# Tuning a minibinder against the flagellar protein FlbD

The target is the flagellar protein FlbD from Actinomycetota, possibly just one domain of it.

Target sequence: MIIVHRLKGEQFFLNADLVESVESTPDTVVTLVDGRRMVVSDTPQEIAQRVVEFRAAILVSASQLRDEHGGSVVSLRPDDGFAP

Starting minibinder: SNSNRTRLRLRLRITKDDILRITFPVRGADYELELRVDIPLSKFSPSVRRRIREILRESDGGVYEEDIEGDNMLDAIDKAFRVLERLFFGDDNQ

Folding the sequences together gives this model.
Amino acid sequence: MIIVHRLKGEQFFLNADLVESVESTPDTVVTLVDGRRMVVSDTPQEIAQRVVEFRAAILVSASQLRDEHGGSVVSLRPDDGFAP
Amino acid sequence: SNSNRTRLRLRLRITKDDILRITFPVRGADYELELRVDIPLSKFSPSVRRRIREILRESDGGVYEEDIEGDNMLDAIDKAFRVLERLFFGDDNQ
């Protein structure tokens, strides 16, 4: 999800996966995959930058989850009651 | 056909301050954008940090580059992040 702004400044959350295109003429028009169009005050540069920042934050979070589970050795201590 | 509608050159490097700089120069028919994310390597887990350093050590001049084509700007960005996921997490089987 990324934040975009309607022309009156109202904040709107946009799922980047549902966006088909972003055009600037002169207002930015976001076209969704279902054909709906939204006029936003953000530039295509601003929208794209927010998308890459959001996706990068997800990568960082995924790296932490990977190490928490990917390096997991099920405890082999007999007193755990857990049968590794 | 082979229409090059949107082109993205993904670039990764580590700065002197141990920051992963990822740039996404994107070019379409009537626009050019340069997108950048700077992530301190300390934000990544130790295993992913080591993998990033290995990738860049093996790259010419310490810079990883990949050319990506997409149907539009957002498609090219999505493909770029799929490459990053593969580099960081997904191709341990190779």

Every structure and binding effect described here is a computer prediction, not a measurement.

## The binder's third strand and the stretch beyond it

What does Glu34→Gln/Arg36→Asp do to the starting design? These binder residues hydrogen-bond through their backbones to the target's Gln45 and Gln49, respectively. Predicted binding stays about the same. Both bonds survive, probably because they do not depend on the side chains, and the starting design remains the current lead.

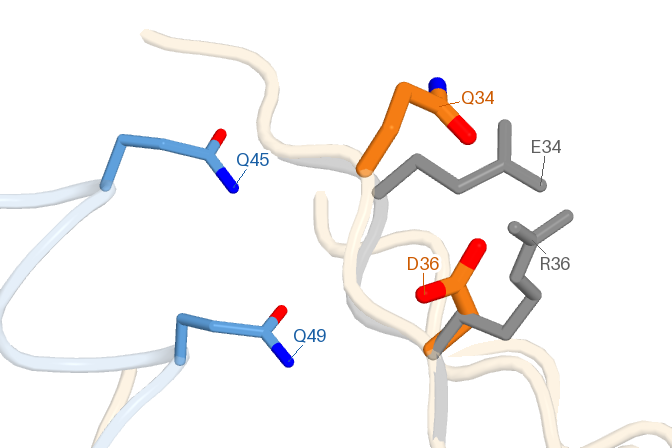
Glu34→Gln/Arg36→Asp beside Gln45 and Gln49, with old side chains in gray, new ones in orange and target residues in blue. These views use one predicted model apiece and draw its polar contacts as dashes; the discussion ignores those that don't recur across predictions.

How does Leu35→Val/Pro46→His fare? The binder's Leu35 rests against target Ala48, Gln49 and Val52, while Pro46, in its first helix, only grazes target Asp67. The variant comes out level in the prediction. Valine keeps leucine's partners and histidine stays peripheral, suggesting that a smaller hydrophobic residue suffices at 35.

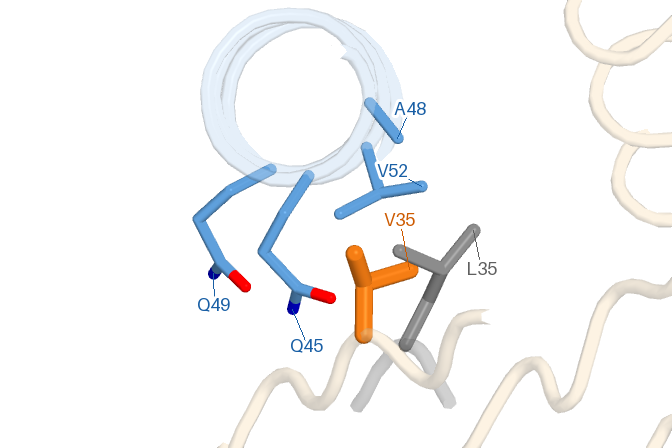
Leu35→Val with target Gln45, Ala48, Gln49 and Val52.

What about Ile39→Phe/Phe44→His/Asp78→Trp? Binder Ile39 and the loop residue Phe44 both touch target Val60, and Asp78, in the second helix, forms a salt bridge with target Arg55. The combination is predicted to weaken binding. Phe39 adds target Ala56 and His44 hydrogen-bonds to target Ser63, but Trp78 hardly reaches Arg55. Losing that polar pairing, or putting a polar ring beside Val60, may outweigh the gains.

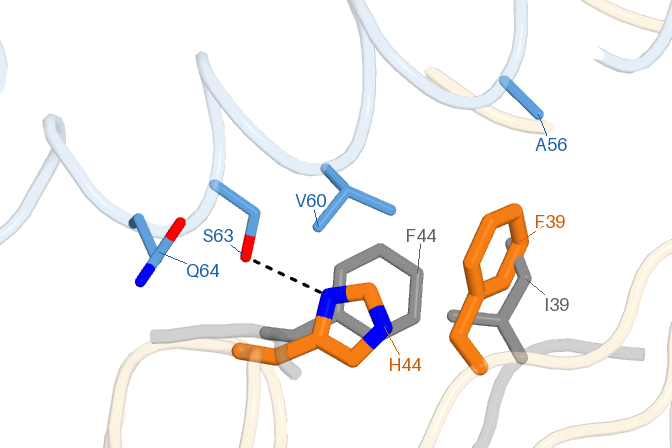
Phe44→His and Ile39→Phe near target Ala56, Val60, Ser63 and Gln64.

## The second helix and its neighbors

Does Asn72→Ser/Glu85→Ser/Asp92→Glu change anything? The binder's Asn72 hydrogen-bonds to the backbone of target Glu20, Glu85 brushes target Arg55 and Leu59, and Asp92 pairs with target Arg66. Little changes in predicted binding. Ser85 still skims Leu59, while Ser72 and Glu92 have no lasting partners, so these polar links from the binder's loops seem dispensable.

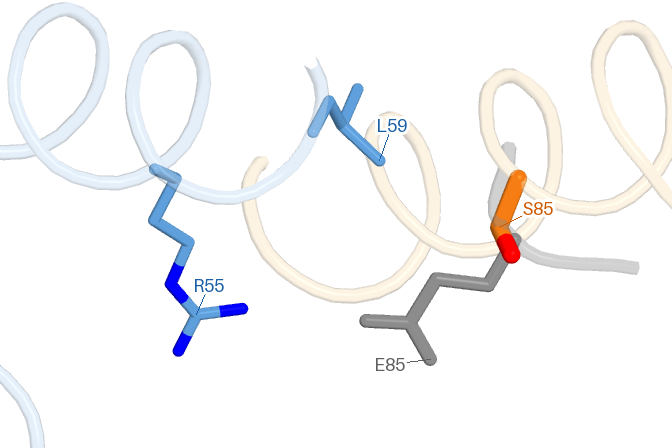
Glu85→Ser with target Arg55 and Leu59.

Where does Leu35→Arg/Met73→Ile/Leu74→Met land? Binder Leu35 covers target Ala48, Gln49 and Val52; Met73 meets target Val22 and Ala48; Leu74 touches target Val19. The prediction puts it alongside the current lead. Met74 spreads over target residues 19 to 22 and Ala48, but Ile73 disengages, and Arg35 gives up Val52 while bonding to the Gln45 backbone. Gains and losses may cancel.

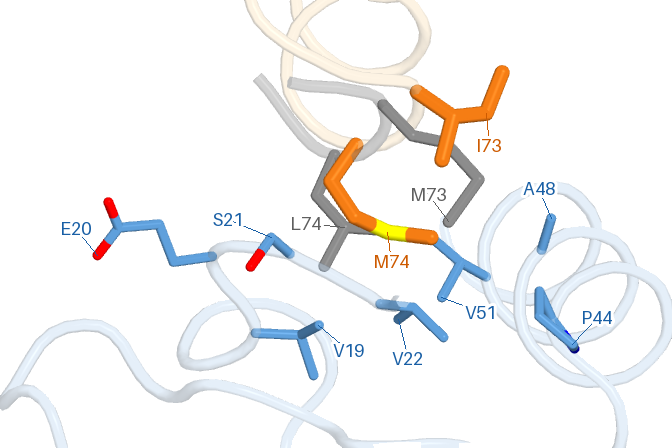
Leu74→Met and Met73→Ile near target Val19 through Val22, Pro44, Ala48 and Val51.

What follows from Phe24→Glu/Arg36→Lys/Ile77→Lys? Phe24, on the binder's second strand, and Ile77 both lie against target Val52, and Arg36 makes its backbone bond to target Gln49. This variant is predicted to bind far worse. No reliable bound arrangement emerges, so its contacts cannot be read. Placing charges around the hydrophobic Val52 is a likelier cause than the conservative swap at 36.

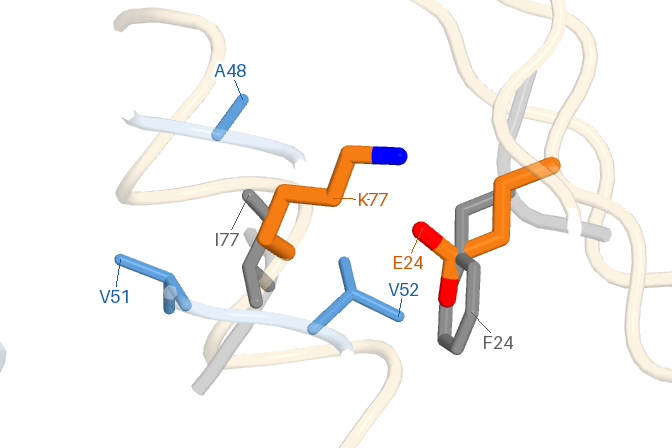
Ile77→Lys and Phe24→Glu with target Ala48, Val51 and Val52.

And Arg36→His/Leu84→Val? Binder Arg36 holds target Gln49 through its backbone, and Leu84 touches target Leu59. The pair is expected to make little difference. Both contacts persist, again suggesting freedom at 36 and room for a shorter hydrophobic side chain at 84.

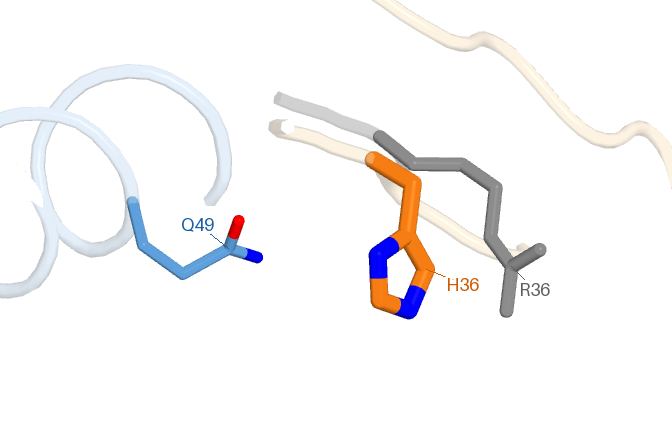
Arg36→His beside target Gln49.

## Around the target's Gln45 and Glu20

Does Glu34→Ser matter on its own? The binder's glutamate reaches target Gln45 only by a backbone hydrogen bond. Predicted binding is essentially unchanged. Serine makes the same bond, as glutamine did, so this side chain appears to contribute little.

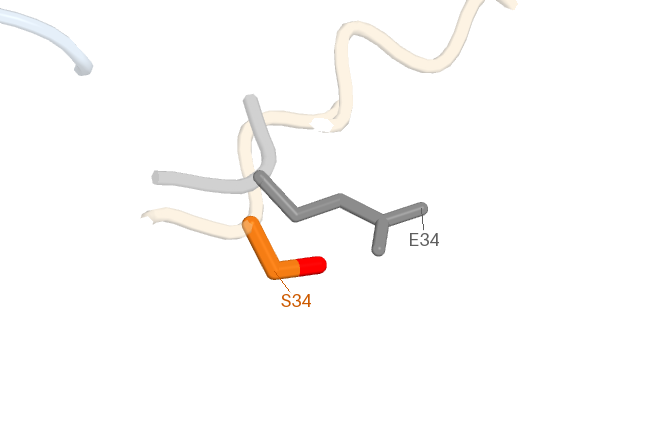
Glu34→Ser, with no target residue near enough to be drawn.

What does Leu74→Met do alone? This leucine, early in the binder's second helix, touches just target Val19. The mutation is predicted to strengthen binding, and the variant becomes the current lead. Methionine keeps Val19 and extends to target Glu20, Ser21, Val22 and Val51. Its longer, flexible chain probably follows this surface better than branched leucine, a benefit that the accompanying mutations may have masked earlier.

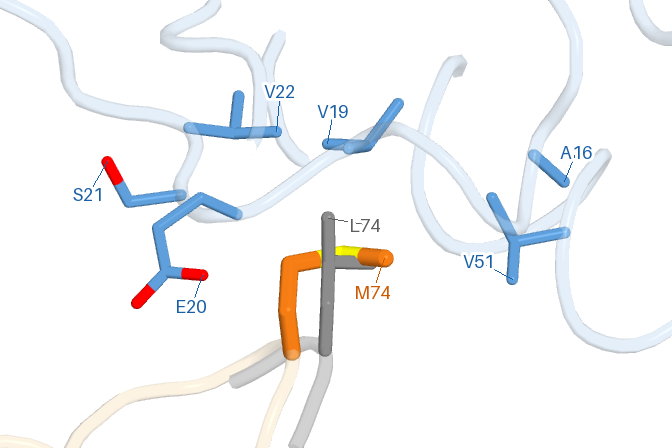
Leu74→Met with target Ala16, Val19, Glu20, Ser21, Val22 and Val51.

How does Leu33→Met/Asp71→Arg compare with this new lead? Binder Leu33 sits against target Gln45, while the loop residue Asp71 has no stable partner. The variant is predicted to bind more tightly and takes over as the current lead. Met33 keeps Gln45, although binder Glu34 loses its backbone bond there, and Arg71 forms a salt bridge with target Glu20. Reversing the charge near that glutamate is a plausible explanation, but neither mutation is tested alone.

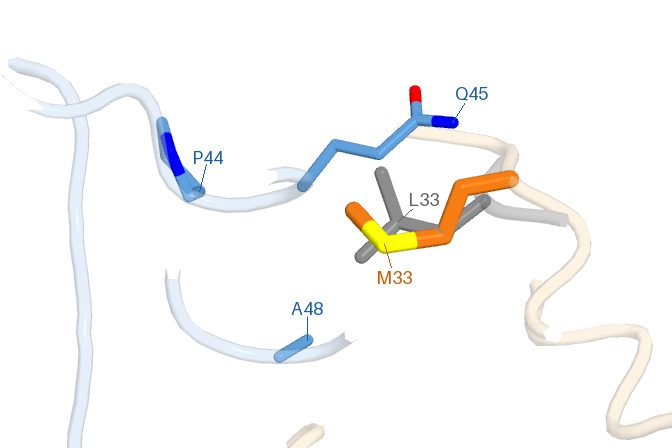
Leu33→Met near target Pro44, Gln45 and Ala48.

## Along the target's long helix

What comes of Phe81→Trp/Phe89→His? In the binder's second helix, Phe81 spans target Val52, Arg55, Ala56 and Leu59; farther along, Phe89 meets target Ala62, Ser63 and Arg66. Together the mutations are expected to hurt. Trp81 bonds to the Arg55 backbone but leaves Leu59, as do binder Leu84 and Glu85, and His89 loses Ala62. The bulkier ring may displace its neighbors, or histidine may cover the end of the site less well.

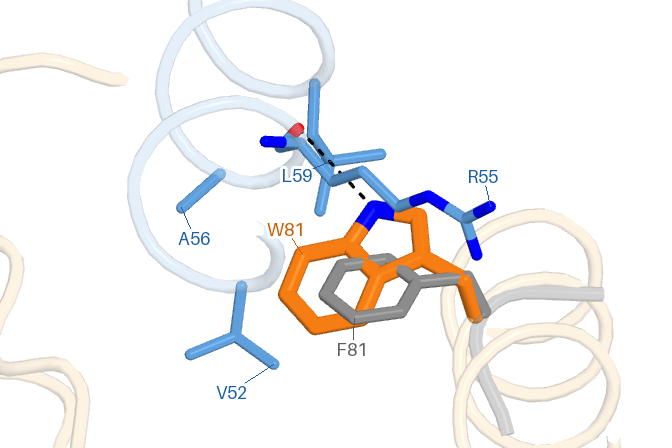
Phe81→Trp with target Val52, Arg55, Ala56 and Leu59.

What happens with Ile77→Leu/Phe81→Glu? Both binder residues touch target Val52, and Phe81 also covers Arg55, Ala56 and Leu59. The variant draws even with the current lead in the prediction and is not kept. Leu77 touches target Ala48 as well as Val52, while Glu81 retains only Arg55, now through a salt bridge. That pairing may offset the lost hydrophobic contact.

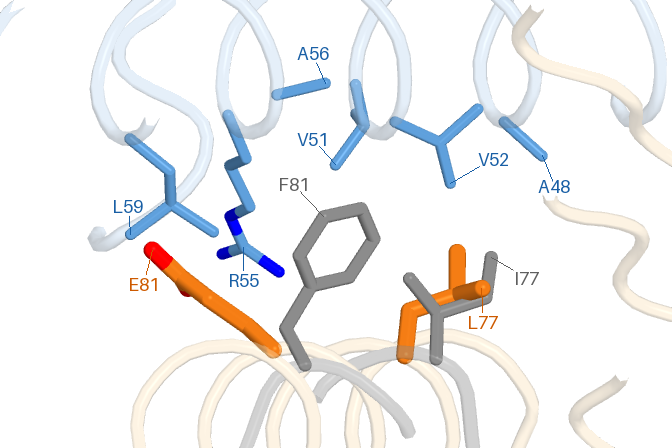
Phe81→Glu and Ile77→Leu near target Ala48, Val51, Val52, Arg55, Ala56 and Leu59.

How about Met33→Tyr/Met74→Asn/Phe89→Tyr? Binder Met33 touches target Gln45, Met74 covers target residues 19 to 22 and Val51, and Phe89 lies against target Ala62, Ser63 and Arg66. This one comes out behind in the prediction. Tyr33 keeps Gln45 and Tyr89 adds hydrogen bonds to the backbone of target Leu59 and Ser63, but Asn74 reaches only Val19. Given methionine's earlier benefit, the short, polar residue at 74 is the main suspect.

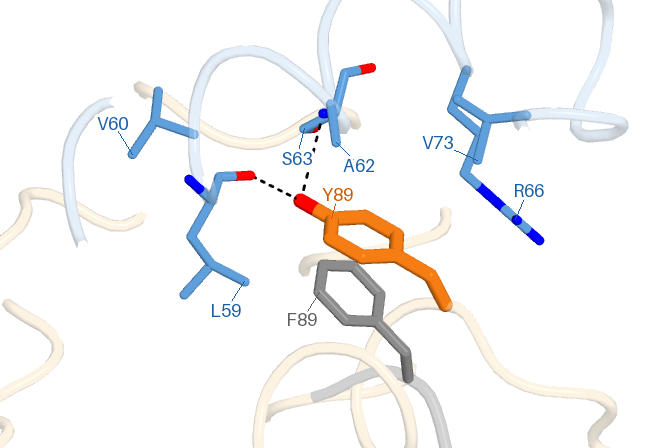
Phe89→Tyr with target Leu59, Val60, Ala62, Ser63, Arg66 and Val73.

What is the effect of Phe24→Asp/Met33→Thr/Leu35→Asn? On the binder's sheet, Phe24 contacts target Val52, Met33 contacts Gln45, and Leu35 contacts Ala48, Gln49 and Val52. The variant is predicted to bind more weakly. Asp24 and Thr33 lose their hold, Asn35 touches only Gln45, and binder Arg36 drops its backbone bond to Gln49. Small polar residues probably cover this largely hydrophobic patch poorly.

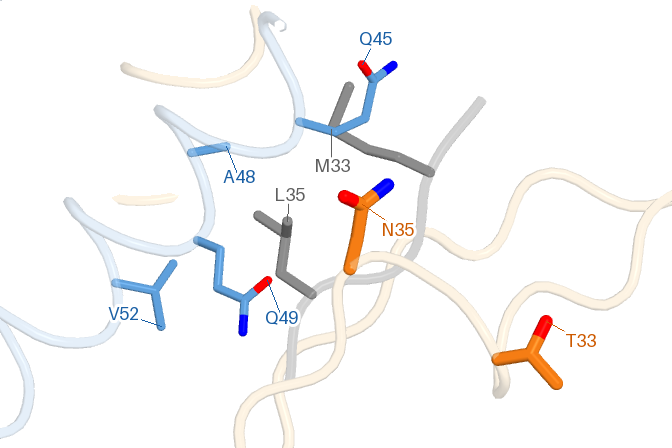
Leu35→Asn and Met33→Thr near target Gln45, Ala48, Gln49 and Val52.

Does Phe44→Leu/Ile77→Leu shift the balance? Binder Phe44 leans on target Val60, and Ile77 on target Val52. Binding is expected to hold roughly steady. Each leucine keeps its predecessor's partner, though binder Ser47 loses a backbone bond to target Asp67. Hydrophobic character seems to matter more here than exact shape.

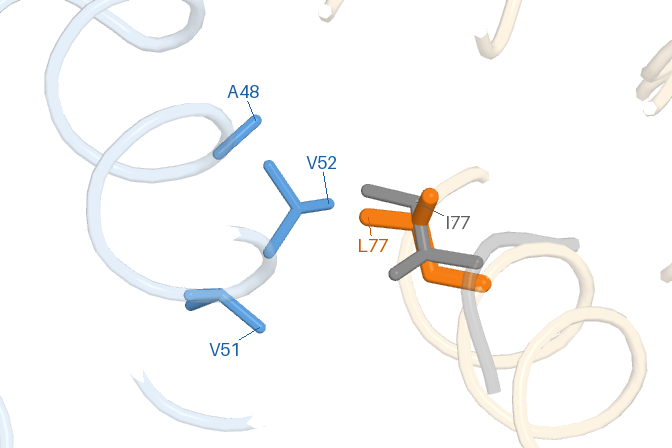
Ile77→Leu with target Ala48, Val51 and Val52.

How does Phe24→Lys/Leu35→Phe/Phe44→Glu turn out? Binder Phe24 and Leu35 share target Val52, Leu35 also touches Ala48 and Gln49, and Phe44 meets target Val60. Weaker binding is predicted. Lys24 makes no stable contact, Phe35 loses Ala48, and Glu44 trades Val60 for a hydrogen bond to target Ser63, while binder Ser45 loosens its grip on that serine. Charged residues likely substitute poorly for rings that cover valines.

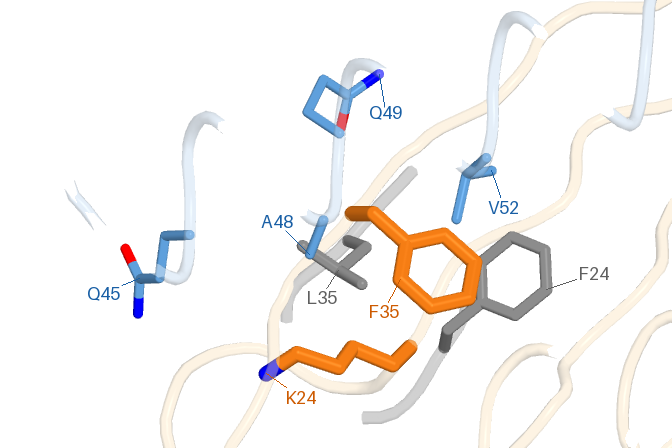
Leu35→Phe and Phe24→Lys near target Gln45, Ala48, Gln49 and Val52.

What does Ile77→Leu/Asp78→Asn/Phe81→Glu bring? Binder Ile77 touches target Val52, Asp78 forms a salt bridge with target Arg55, and Phe81 spans Val52, Arg55, Ala56 and Leu59. The variant comes out ahead in the prediction and becomes the current lead. Leu77 moves to target Ala48, Asn78 hydrogen-bonds to Arg55, and Glu81 lies against that arginine. Since the other two mutations were neutral as a pair, Asp78→Asn makes the difference in this background. The contacts do not explain why, though asparagine may avoid repulsion between acids a helical turn apart.

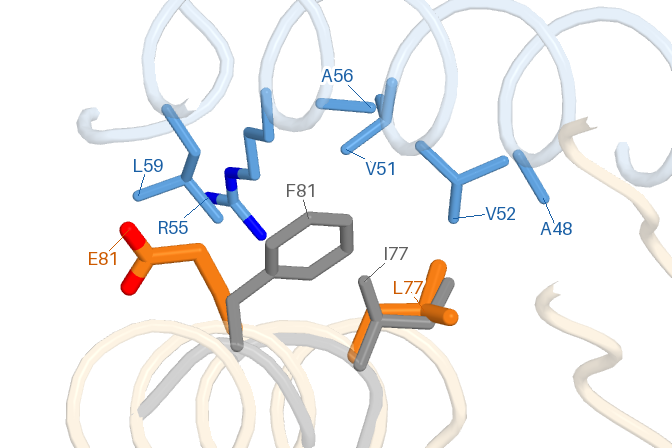
Phe81→Glu and Ile77→Leu beside target Ala48, Val51, Val52, Arg55, Ala56 and Leu59.

## What FlbD wants from a binder

That last variant is the best overall, carrying Leu33→Met/Asp71→Arg/Leu74→Met/Ile77→Leu/Asp78→Asn/Phe81→Glu. It is predicted to bind far better than the starting design, with a confidently modelled interface.

Final sequence: SNSNRTRLRLRLRITKDDILRITFPVRGADYEMELRVDIPLSKFSPSVRRRIREILRESDGGVYEEDIEGRNMMDALNKAERVLERLFFGDDNQ

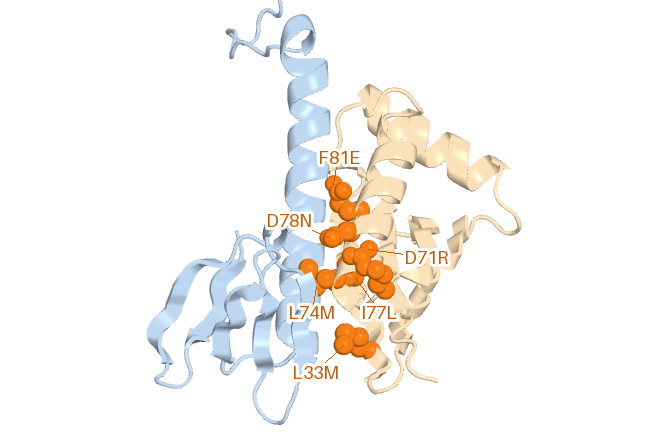
The whole final complex, with the target in pale blue, the binder in pale orange and side chains that differ from the start as orange spheres.

The predictions favor hydrophobic cover along the target's long helix: binder positions 24, 35, 37 and 77 around Ala48 and Val52, 39 and 44 on Val60, and 84, 88 and 89 along Leu59 to Arg66. Modest hydrophobic swaps are tolerated at 35, 44, 77 and 84. At 74, flexible methionine against target Val19 to Val22 is the clearest single gain.

Among polar contacts, the predictions favor binder Asn78 with Glu81 at target Arg55, and probably Arg71 opposite target Glu20. Binder Ser45 and Ser47 hydrogen-bond around target Ser63 and Asp67, though they are never mutated. Positions 34 and 36 bond through the backbone and accept varied side chains.

The predictions argue against charge at binder position 24, polar residues at 44, short polar ones at 35 or 74, and tryptophan at 78 or 81, although each appears only alongside other mutations. A new hydrogen bond is no guarantee of better predicted binding, especially when it costs hydrophobic contact.